A lysine on a surface loop, with acidic residues close by, marks the site studied here on a CENP-V/GFA domain-containing protein from Gammaproteobacteria. Facing it is a 74-residue, three-helix minibinder. All structures and binding effects below are model predictions, and experiments might show something different.

The target sequence: MDSYDGNCGCGKVTFSLSLPKLLHQYSPRKCDCDFCVARDIAYLSDPEGLLDIECSEPLDVQRQGSDQAEFVSCPHCKSVIAATFQAREKRVGAVNAALLQARSALGESMVVSPKVLTPAQKVARWQTLWLTVKMPGGARR

The starting binder: SRLKRMTIRFKKYLKLLKDMEKDGDKSKELKELIDKVEKMLKYVKKVKKNPENEKKAIEKLDKLENEVMDMLAF

This is the structural model for those sequences.
């Protein structure tokens, strides 16, 4: 397991990302949904990885439309840190790869067009593929 | 062990993919992906029985896993 540090645009939110593979072995994935396209977000995940988010203030947590995922953002600069989902036993998520300090070591990003899935299939995919996420309690909604 | 954790993950990928097929996805792409993960599971089993080149086998399995994750994407 190797650890990689990152932060939001203003530095108020910091995080560490633990991964079982070297960073150059990952290609971030660009979602084609309107929210992510507008923000040019490419996500990184690994089912054995850990994203540990730290902030001295409550994090912003928002859903977009009818989506079940919750986007975690800096309360000050509004940088999107991760897409997350609260499962029964743990929170899972995918991190905004652009916020990694070592982002230049990543493989090339790829655009993905997710298949139309039922809500239950989306949750199953997230619980299968996404990182374990730790973050402070007391989120701002 | 790494091979044991790989087995657990690959079985989860296979279950996810087969559930999609069961829900009505008839695409050739999904069938090919299922076949790929099944072959990866067979290869892990072979490496467990004959660990002579485990390091190189793990590198190959890491590449195959990344391909599966890219195709499953997000």
């Amino acid at each position: 397991m190797d650890s990689y540090d990152g932060n939001c645009g203003c530095g108020k939110v910091t995080f560490s990302l633990s991964l079982p593979k070297l960073l150059h072995q990952y290609s971030p994935r660009k979602c084609d949904c309107d929210f992510c396209v507008a923000r040019d977000i490419a996500y990184l995940s690994d089912p054995e990885g850990l994203l540990d988010i730290e902030c001295s203030e409550p994090l912003d947590v928002q859903r977009q439309g009818s989506d079940q995922a919750e986007f975690v953002s800096c309360p000050h600069c509004k940088s999107v840190i991760a897409a997350t989902f609260q499962a029964r036993e743990k929170r899972v998520g995918a991190v905004n790869a652009a916020l990694l300090q070592a982002r230049s070591a990543l493989g090339e990003s790829m655009v993905v067009s997710p298949k139309v899935l039922t809500p239950a299939q989306k949750v199953a995919r997230w619980q299968t593929l996404w990182l374990t996420v730790k973050m402070p309690g007391g989120a701002r909604r | 062990s790494r091979l044991k954790r790989m087995t657990i993950r690959f079985k989860k990928y296979l279950k996810l993919l087969k559930d999609m097929e069961k829900d009505g996805d008839k695409s050739k792409e999904l069938k090919e992906l299922i076949d790929k993960v099944e072959k990866m599971l067979k290869y892990v089993k072979k490496v467990k029985k004959n660990p002579e080149n485990e390091k190189k086998a793990i590198e190959k399995l890491d590449k195959l896993e990344n391909e599966v994750m890219d195709m499953l994407a997000f």

The binder's first helix runs past target P47 and E48 to the target helix bearing Q121, A124, R125 and T128. Its third helix faces that lysine, K21, along with target Q25, R29 and M110.

What happens with D62->N in the third helix and F74->Q at the binder's tip? The pair scores below the starting design. N62 still rests against target K21. Q74 hydrogen-bonds to target S45, but gives up the ring's contacts with target C31, Y43 and W130, which may be a poor trade.

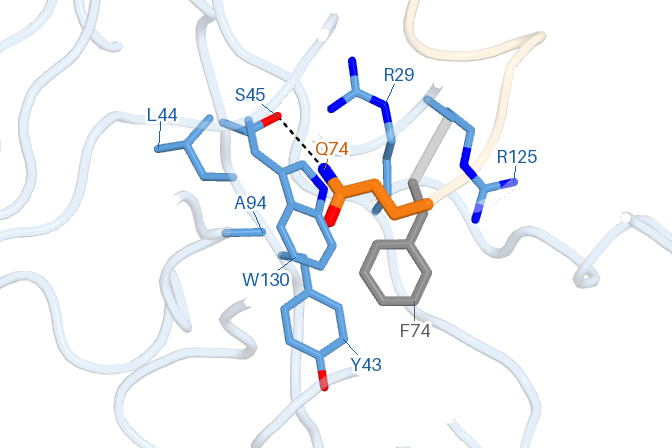
F74->Q near target Y43, S45 and W130, with the old side chain gray, the new one orange and target residues blue. In every panel, a dashed line is a polar contact in that particular model; the text goes by what most predictions agree on, which may be fewer bonds.

How do two small changes in the third helix, E65->D and A73->S, fare? They bring a large predicted gain and are carried forward. The shorter D65 keeps the salt bridge to target K21, despite lying near the like-charged target D46. S73 stays against target V112 and adds a hydrogen bond to target R29, while binder R9 gains a salt bridge to D46. The new polar bonds plausibly help, though neither change is tested alone.

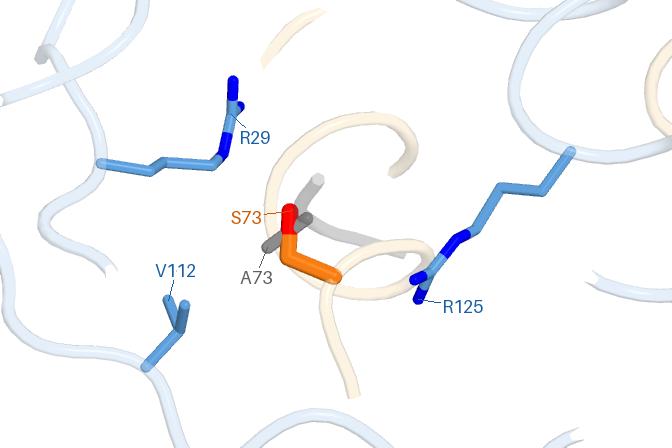
A73->S beside target R29, V112 and R125.

What do D62->N and F74->Q do on this new background? They are predicted to be tolerated, with no gain, and are not kept. Position 62 still touches target K21. F74 now lies against target K115, away from the aromatic residues, so it may have less to lose; Q74 makes a backbone hydrogen bond with K115.

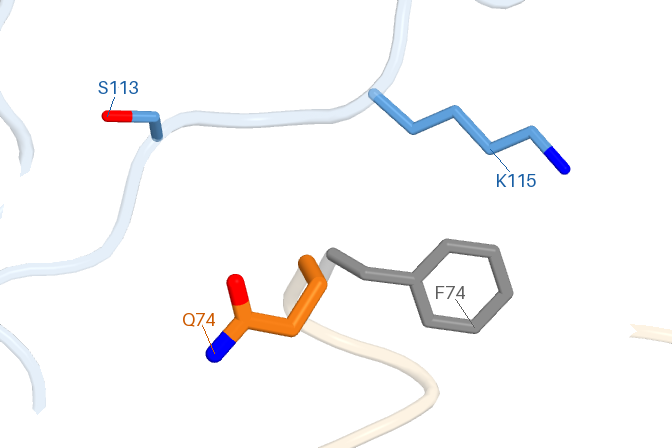
F74->Q beside target S113 and K115.

Do K55->A and D70->N, both in the third helix, make a difference? The model sees essentially none, and the best design so far stands. Position 55 has no lasting contact with the target. N70 loses the salt bridge to target R29 but stays against R29 and M110, suggesting that this charge is dispensable.

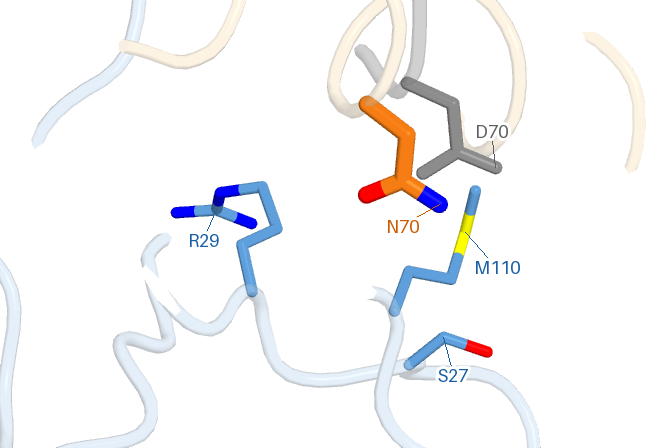
D70->N among target S27, R29 and M110.

What about R2->K in the first helix and D25->S in the loop after it? This step is predicted to be very damaging. R2 grazes target P20 and K21, whereas K2 finds no steady partner. S25 trades a salt bridge with target K115 for a hydrogen bond to target Q121, and binder D23 loses its own bond to Q121. Either change could be responsible.

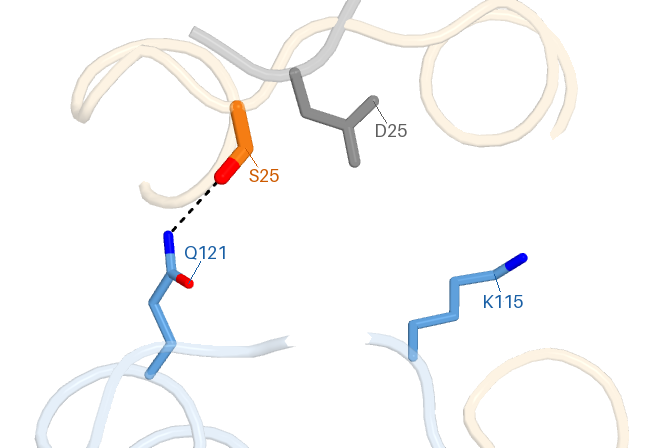
D25->S with target K115 and Q121.

How does the binder respond to removing two negative charges, through D23->N and D65->S? It is less likely to bind, by the model. N23 keeps a hydrogen bond to target Q121 and adds one to the backbone of target V116. S65, however, only brushes target K21, and binder R9 parts from target D46. Those lost salt bridges may outweigh the additions.

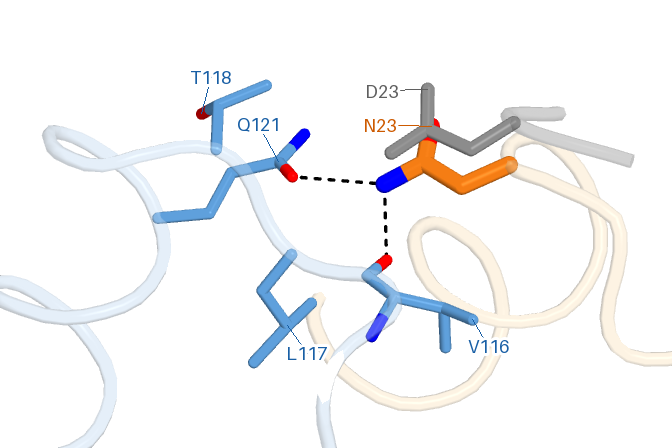
D23->N near target V116 and Q121, with the old binder laid onto the new pose.

What comes of combining R9->V, N53->G, M69->Q and D70->N? The result is a predicted gain and becomes the best design so far. V9 still sits against target P47 and E48, giving up salt bridges to target D46 and E48 but also removing a positive charge near target K21. N70 hydrogen-bonds to target R29, Q69 skims the same mostly polar patch as methionine did, and G53 has no steady target contact. Relieving repulsion may help, but the credit cannot be divided.

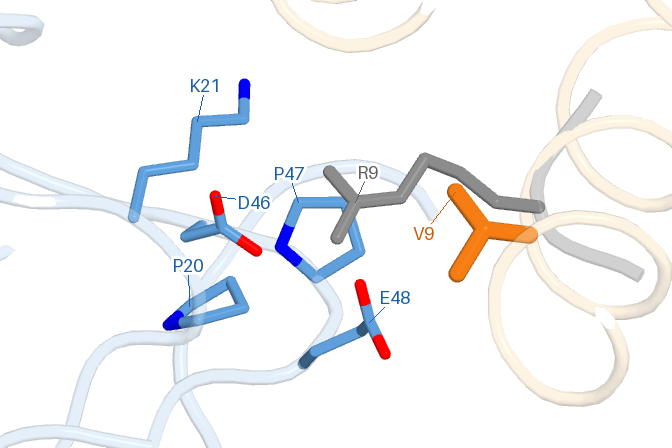
R9->V beside target K21, D46, P47 and E48.

Where do R2->F and Y13->T, both in the first helix, lead? To a large predicted loss, with the model unable to place the binder reliably. Beforehand, R2 touches target P20 and Y13 spans target P47 and T128. Threonine is probably too short to bridge that gap, and phenylalanine lacks arginine's polar tip.

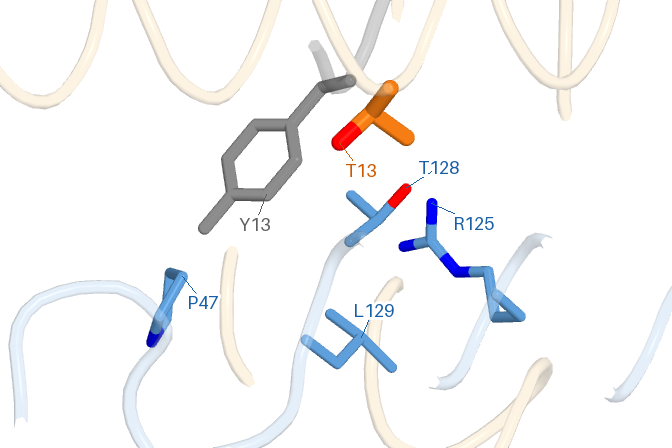
Y13->T near target P47, T128 and L129.

What if Q69->M and S73->A restore two starting residues? The variant scores below the best design so far. M69, like glutamine, makes only glancing contacts around target D46, and position 73 shifts from target V112 to R29. These contacts explain little, though both changes remove polar groups from a largely polar surface.

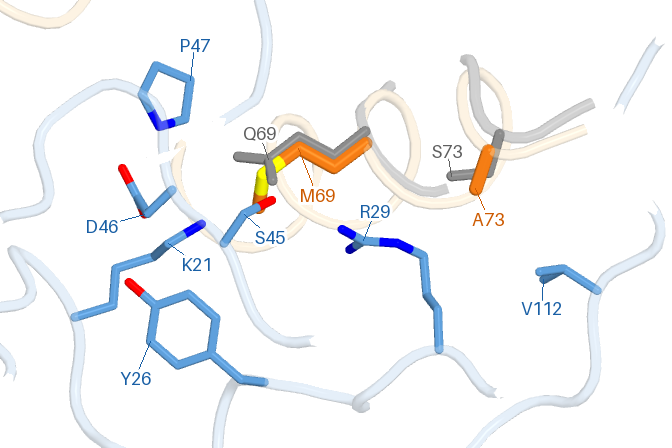
Q69->M and S73->A among target R29, D46, P47 and V112.

How do V9->T and L72->E, the latter near the end of the third helix, compare? They score about level and are left behind. T9 has only a faint hold on target P47. E72 leaves target L129 for P114, K115, L117 and R125, with a hydrogen bond to the K115 backbone. A busier interface need not mean better predicted binding.

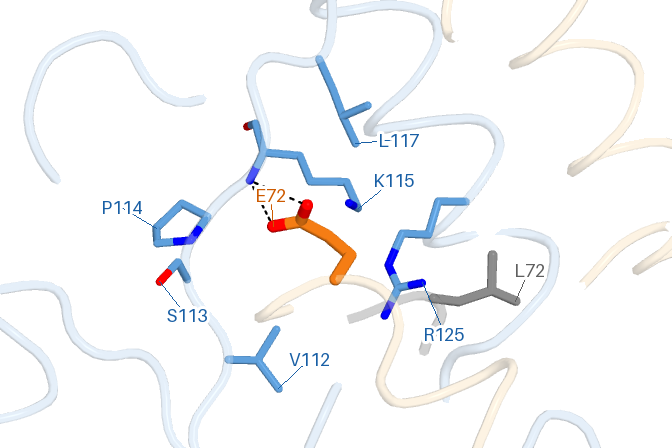
L72->E near target P114, K115, L117 and R125, with the old binder laid onto the new pose.

What follows from pairing N66->S in the third helix with F74->Q? The pair is predicted to be advantageous, and both changes are kept. S66 holds the hydrogen bond to the backbone of target Q25 while dropping one to target K21. Q74 moves from target K115 to M110, and binder Q69 gains a hydrogen bond to target D46. That bond may explain the gain; F74->Q brought none with its earlier partner, so context seems to matter.

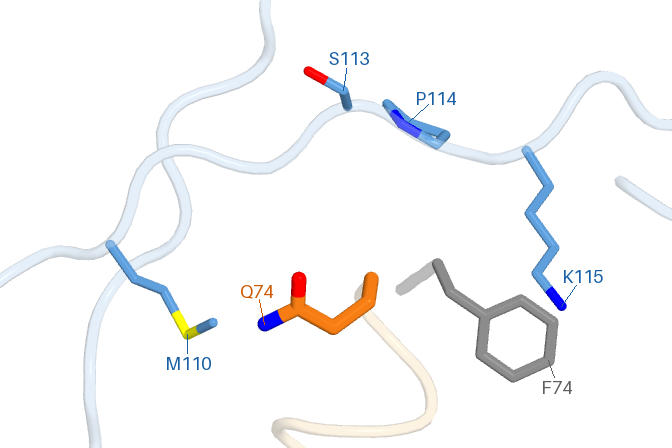
F74->Q with target M110, P114 and K115.

What is the effect of E59->A and D62->N, which neutralize two acids in the third helix? The variant scores far below the best design so far. Position 59 has no steady target contact, and N62 stays against target K21, so local contacts do not explain it. Farther off, binder R5 and V9 lose packing with target E48, and Y13 with target P47, hinting that the first helix shifts.

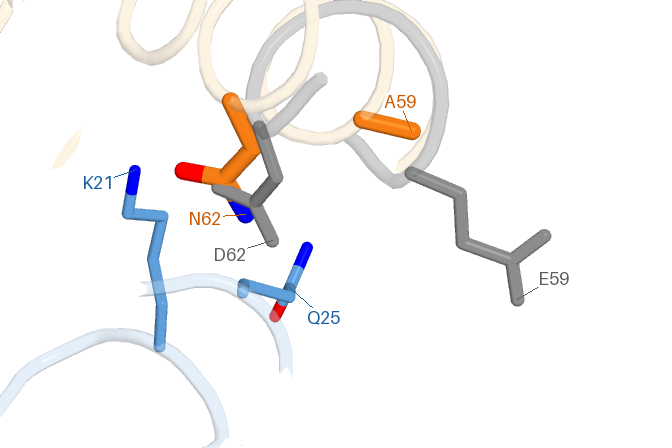
E59->A and D62->N with target K21 and Q25.

And R2->M together with Q69->E? The predicted loss is large, and no dependable bound arrangement emerges. R2 had been hydrogen-bonding to the backbone of target P20, which a methionine side chain cannot match. E69 would put a negative charge beside target D46, where glutamine donated a hydrogen bond. Both are plausible costs.

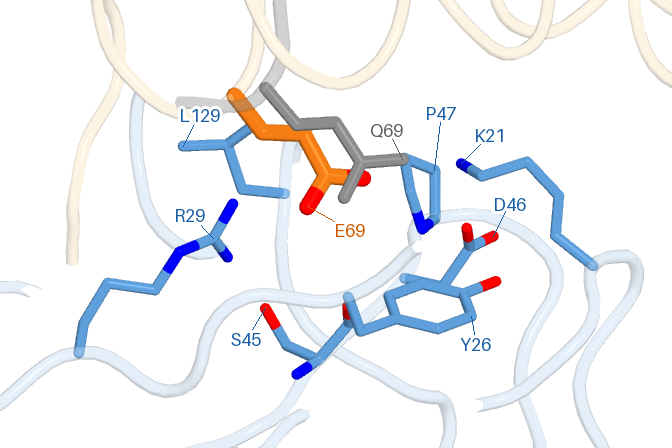
Q69->E near target R29 and D46, with the variant laid onto the earlier design's pose.

How are the larger side chains of V9->H and N70->Q received? By the model, they make binding less likely. H9 keeps valine's contacts with target P47 and E48. Q70 still touches target M110 but loses the hydrogen bond to target R29, perhaps because the extra carbon misplaces its amide.

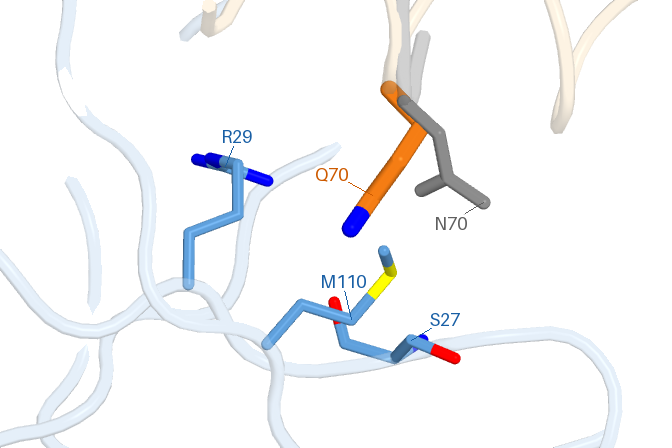
N70->Q beside target S27, R29 and M110.

What do D23->E, E32->A, S66->N and Q69->M do together? They are predicted to be severely damaging. E23 keeps the hydrogen bond to target Q121, position 32 in the second helix has no steady target contact, and N66 regains a bond to target K21. The clearest casualty is position 69, whose hydrogen bonds to target D46 and R29 disappear, though the other changes may share the blame.

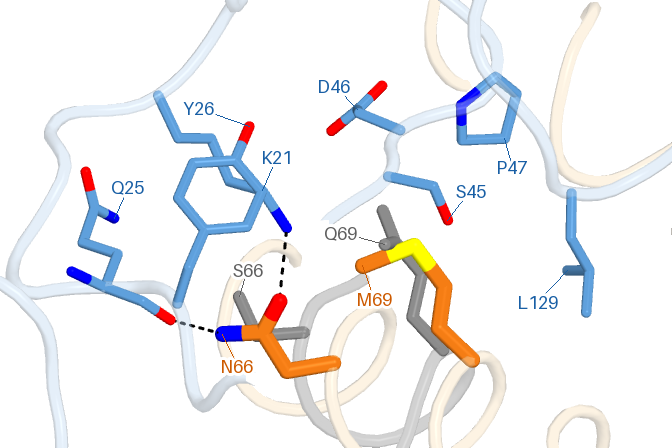
Q69->M and S66->N near target K21, Q25 and D46.

What about L41->I in the second helix, with D62->N? The prediction hardly moves, and neither change is adopted. Position 41 makes no lasting target contact, and N62 again rests against target K21. Since D62->N is tolerated here, its earlier large loss on this same background points toward E59->A, or toward removing both charges at once.

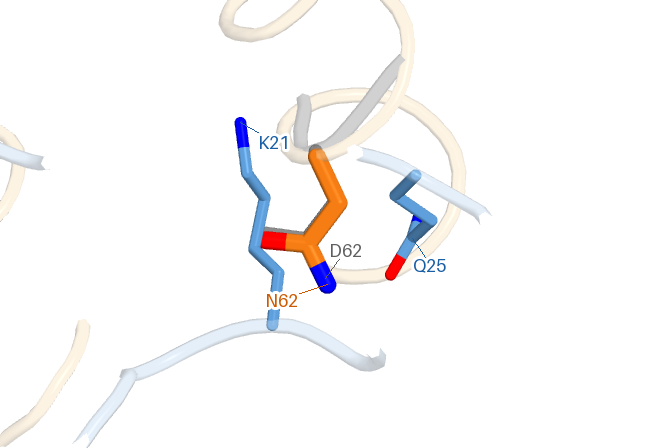
D62->N with target K21 and Q25.

How does the design take R2->Q and S66->E? It scores far lower, and the model cannot settle on a complex. The changes replace the side chains that hydrogen-bond to the backbone at target P20 and Q25. Glutamine has less reach than arginine, and glutamate cannot donate a hydrogen bond as serine can, so both links may fail.

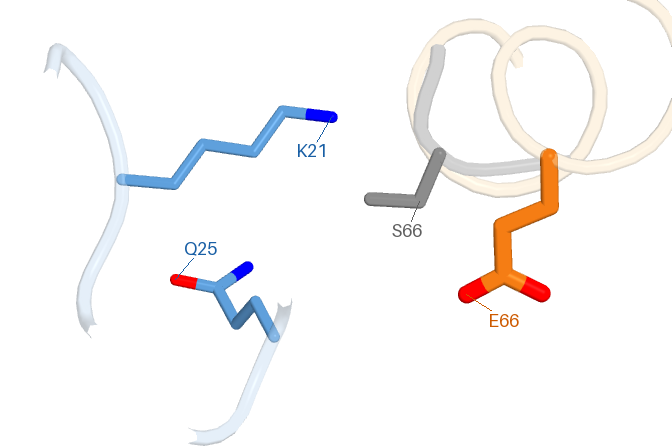
S66->E beside target K21 and Q25.

What results from E21->Y in the first helix, with D62->N, K63->V and Q69->M in the third? A large predicted loss, with the binder's placement left uncertain. Binder E21 had no steady target contact, D62 touched target K21, and K63 only grazed target Q25. Methionine at 69 cannot keep the hydrogen bond to target D46, a possible cause among several.

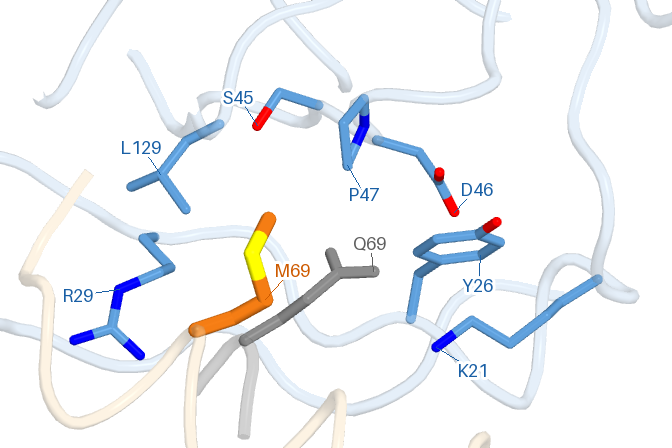
Q69->M among target R29, S45, D46 and P47.

What happens when L16->W, D62->W and D65->Y add aromatic rings, alongside S66->N? Binding becomes far less likely, by the model, which offers no trustworthy complex. L16 fits against target A124, R125 and T128, where tryptophan may be too bulky. The rings at 62 and 65 could crowd target K21, and tyrosine cannot keep the salt bridge to it. N66 returns a starting residue that bonded to target K21 and Q25.

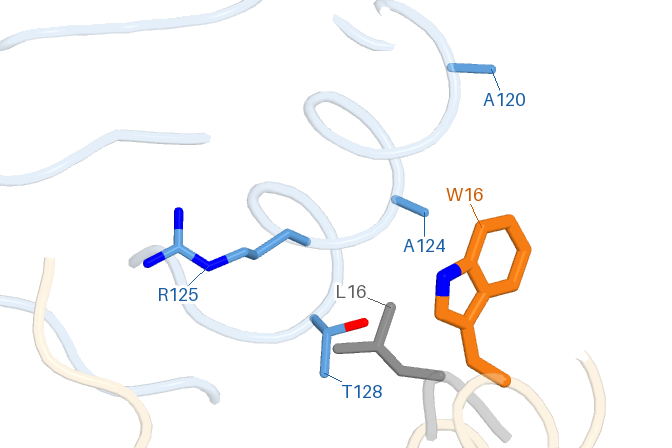
L16->W near target A124, R125 and T128, with the variant laid onto the earlier design's pose.

The best design overall is the one reached with N66->S and F74->Q. It also carries R9->V, N53->G, E65->D, M69->Q, D70->N and A73->S, and it scores far above the start, with a confidently predicted interface.

Its sequence: SRLKRMTIVFKKYLKLLKDMEKDGDKSKELKELIDKVEKMLKYVKKVKKNPEGEKKAIEKLDKLDSEVQNMLSQ

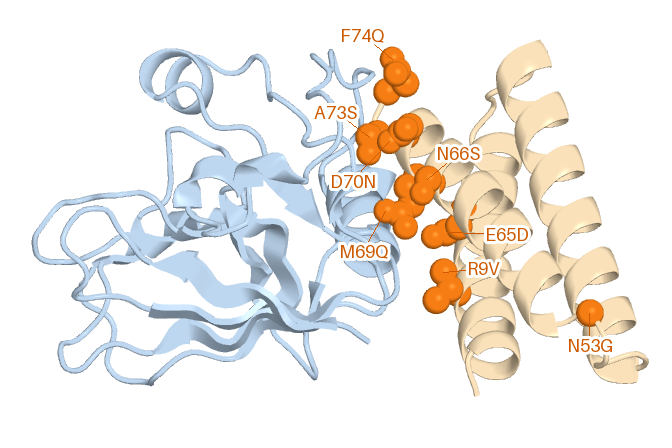
The final complex, with the target pale blue, the binder pale orange and side chains that differ from the start as orange spheres.

The predictions favor a binder that meets this target with nonpolar packing along the first helix and mostly compact polar groups along the third. On the first, that means V9 and Y13 against target P47, and L16 against target A124, R125 and T128. Around them, R2 reaches the target P20 backbone, R5 pairs with target E48, D23 bonds to target Q121, and loop residue D25 pairs with target K115.

On the third helix, the model prefers an acid at 65 for target K21, serine at 66 for the target Q25 backbone, and glutamine at 69 for target D46. N70 and S73 lie against target R29, and Q74 against target M110. The predictions argue against replacing R2, putting methionine or an acid at 69, neutralizing 59 and 62 together, or adding bulky rings at 16, 62 and 65. Because every step combines changes, these preferences remain inferences about individual positions.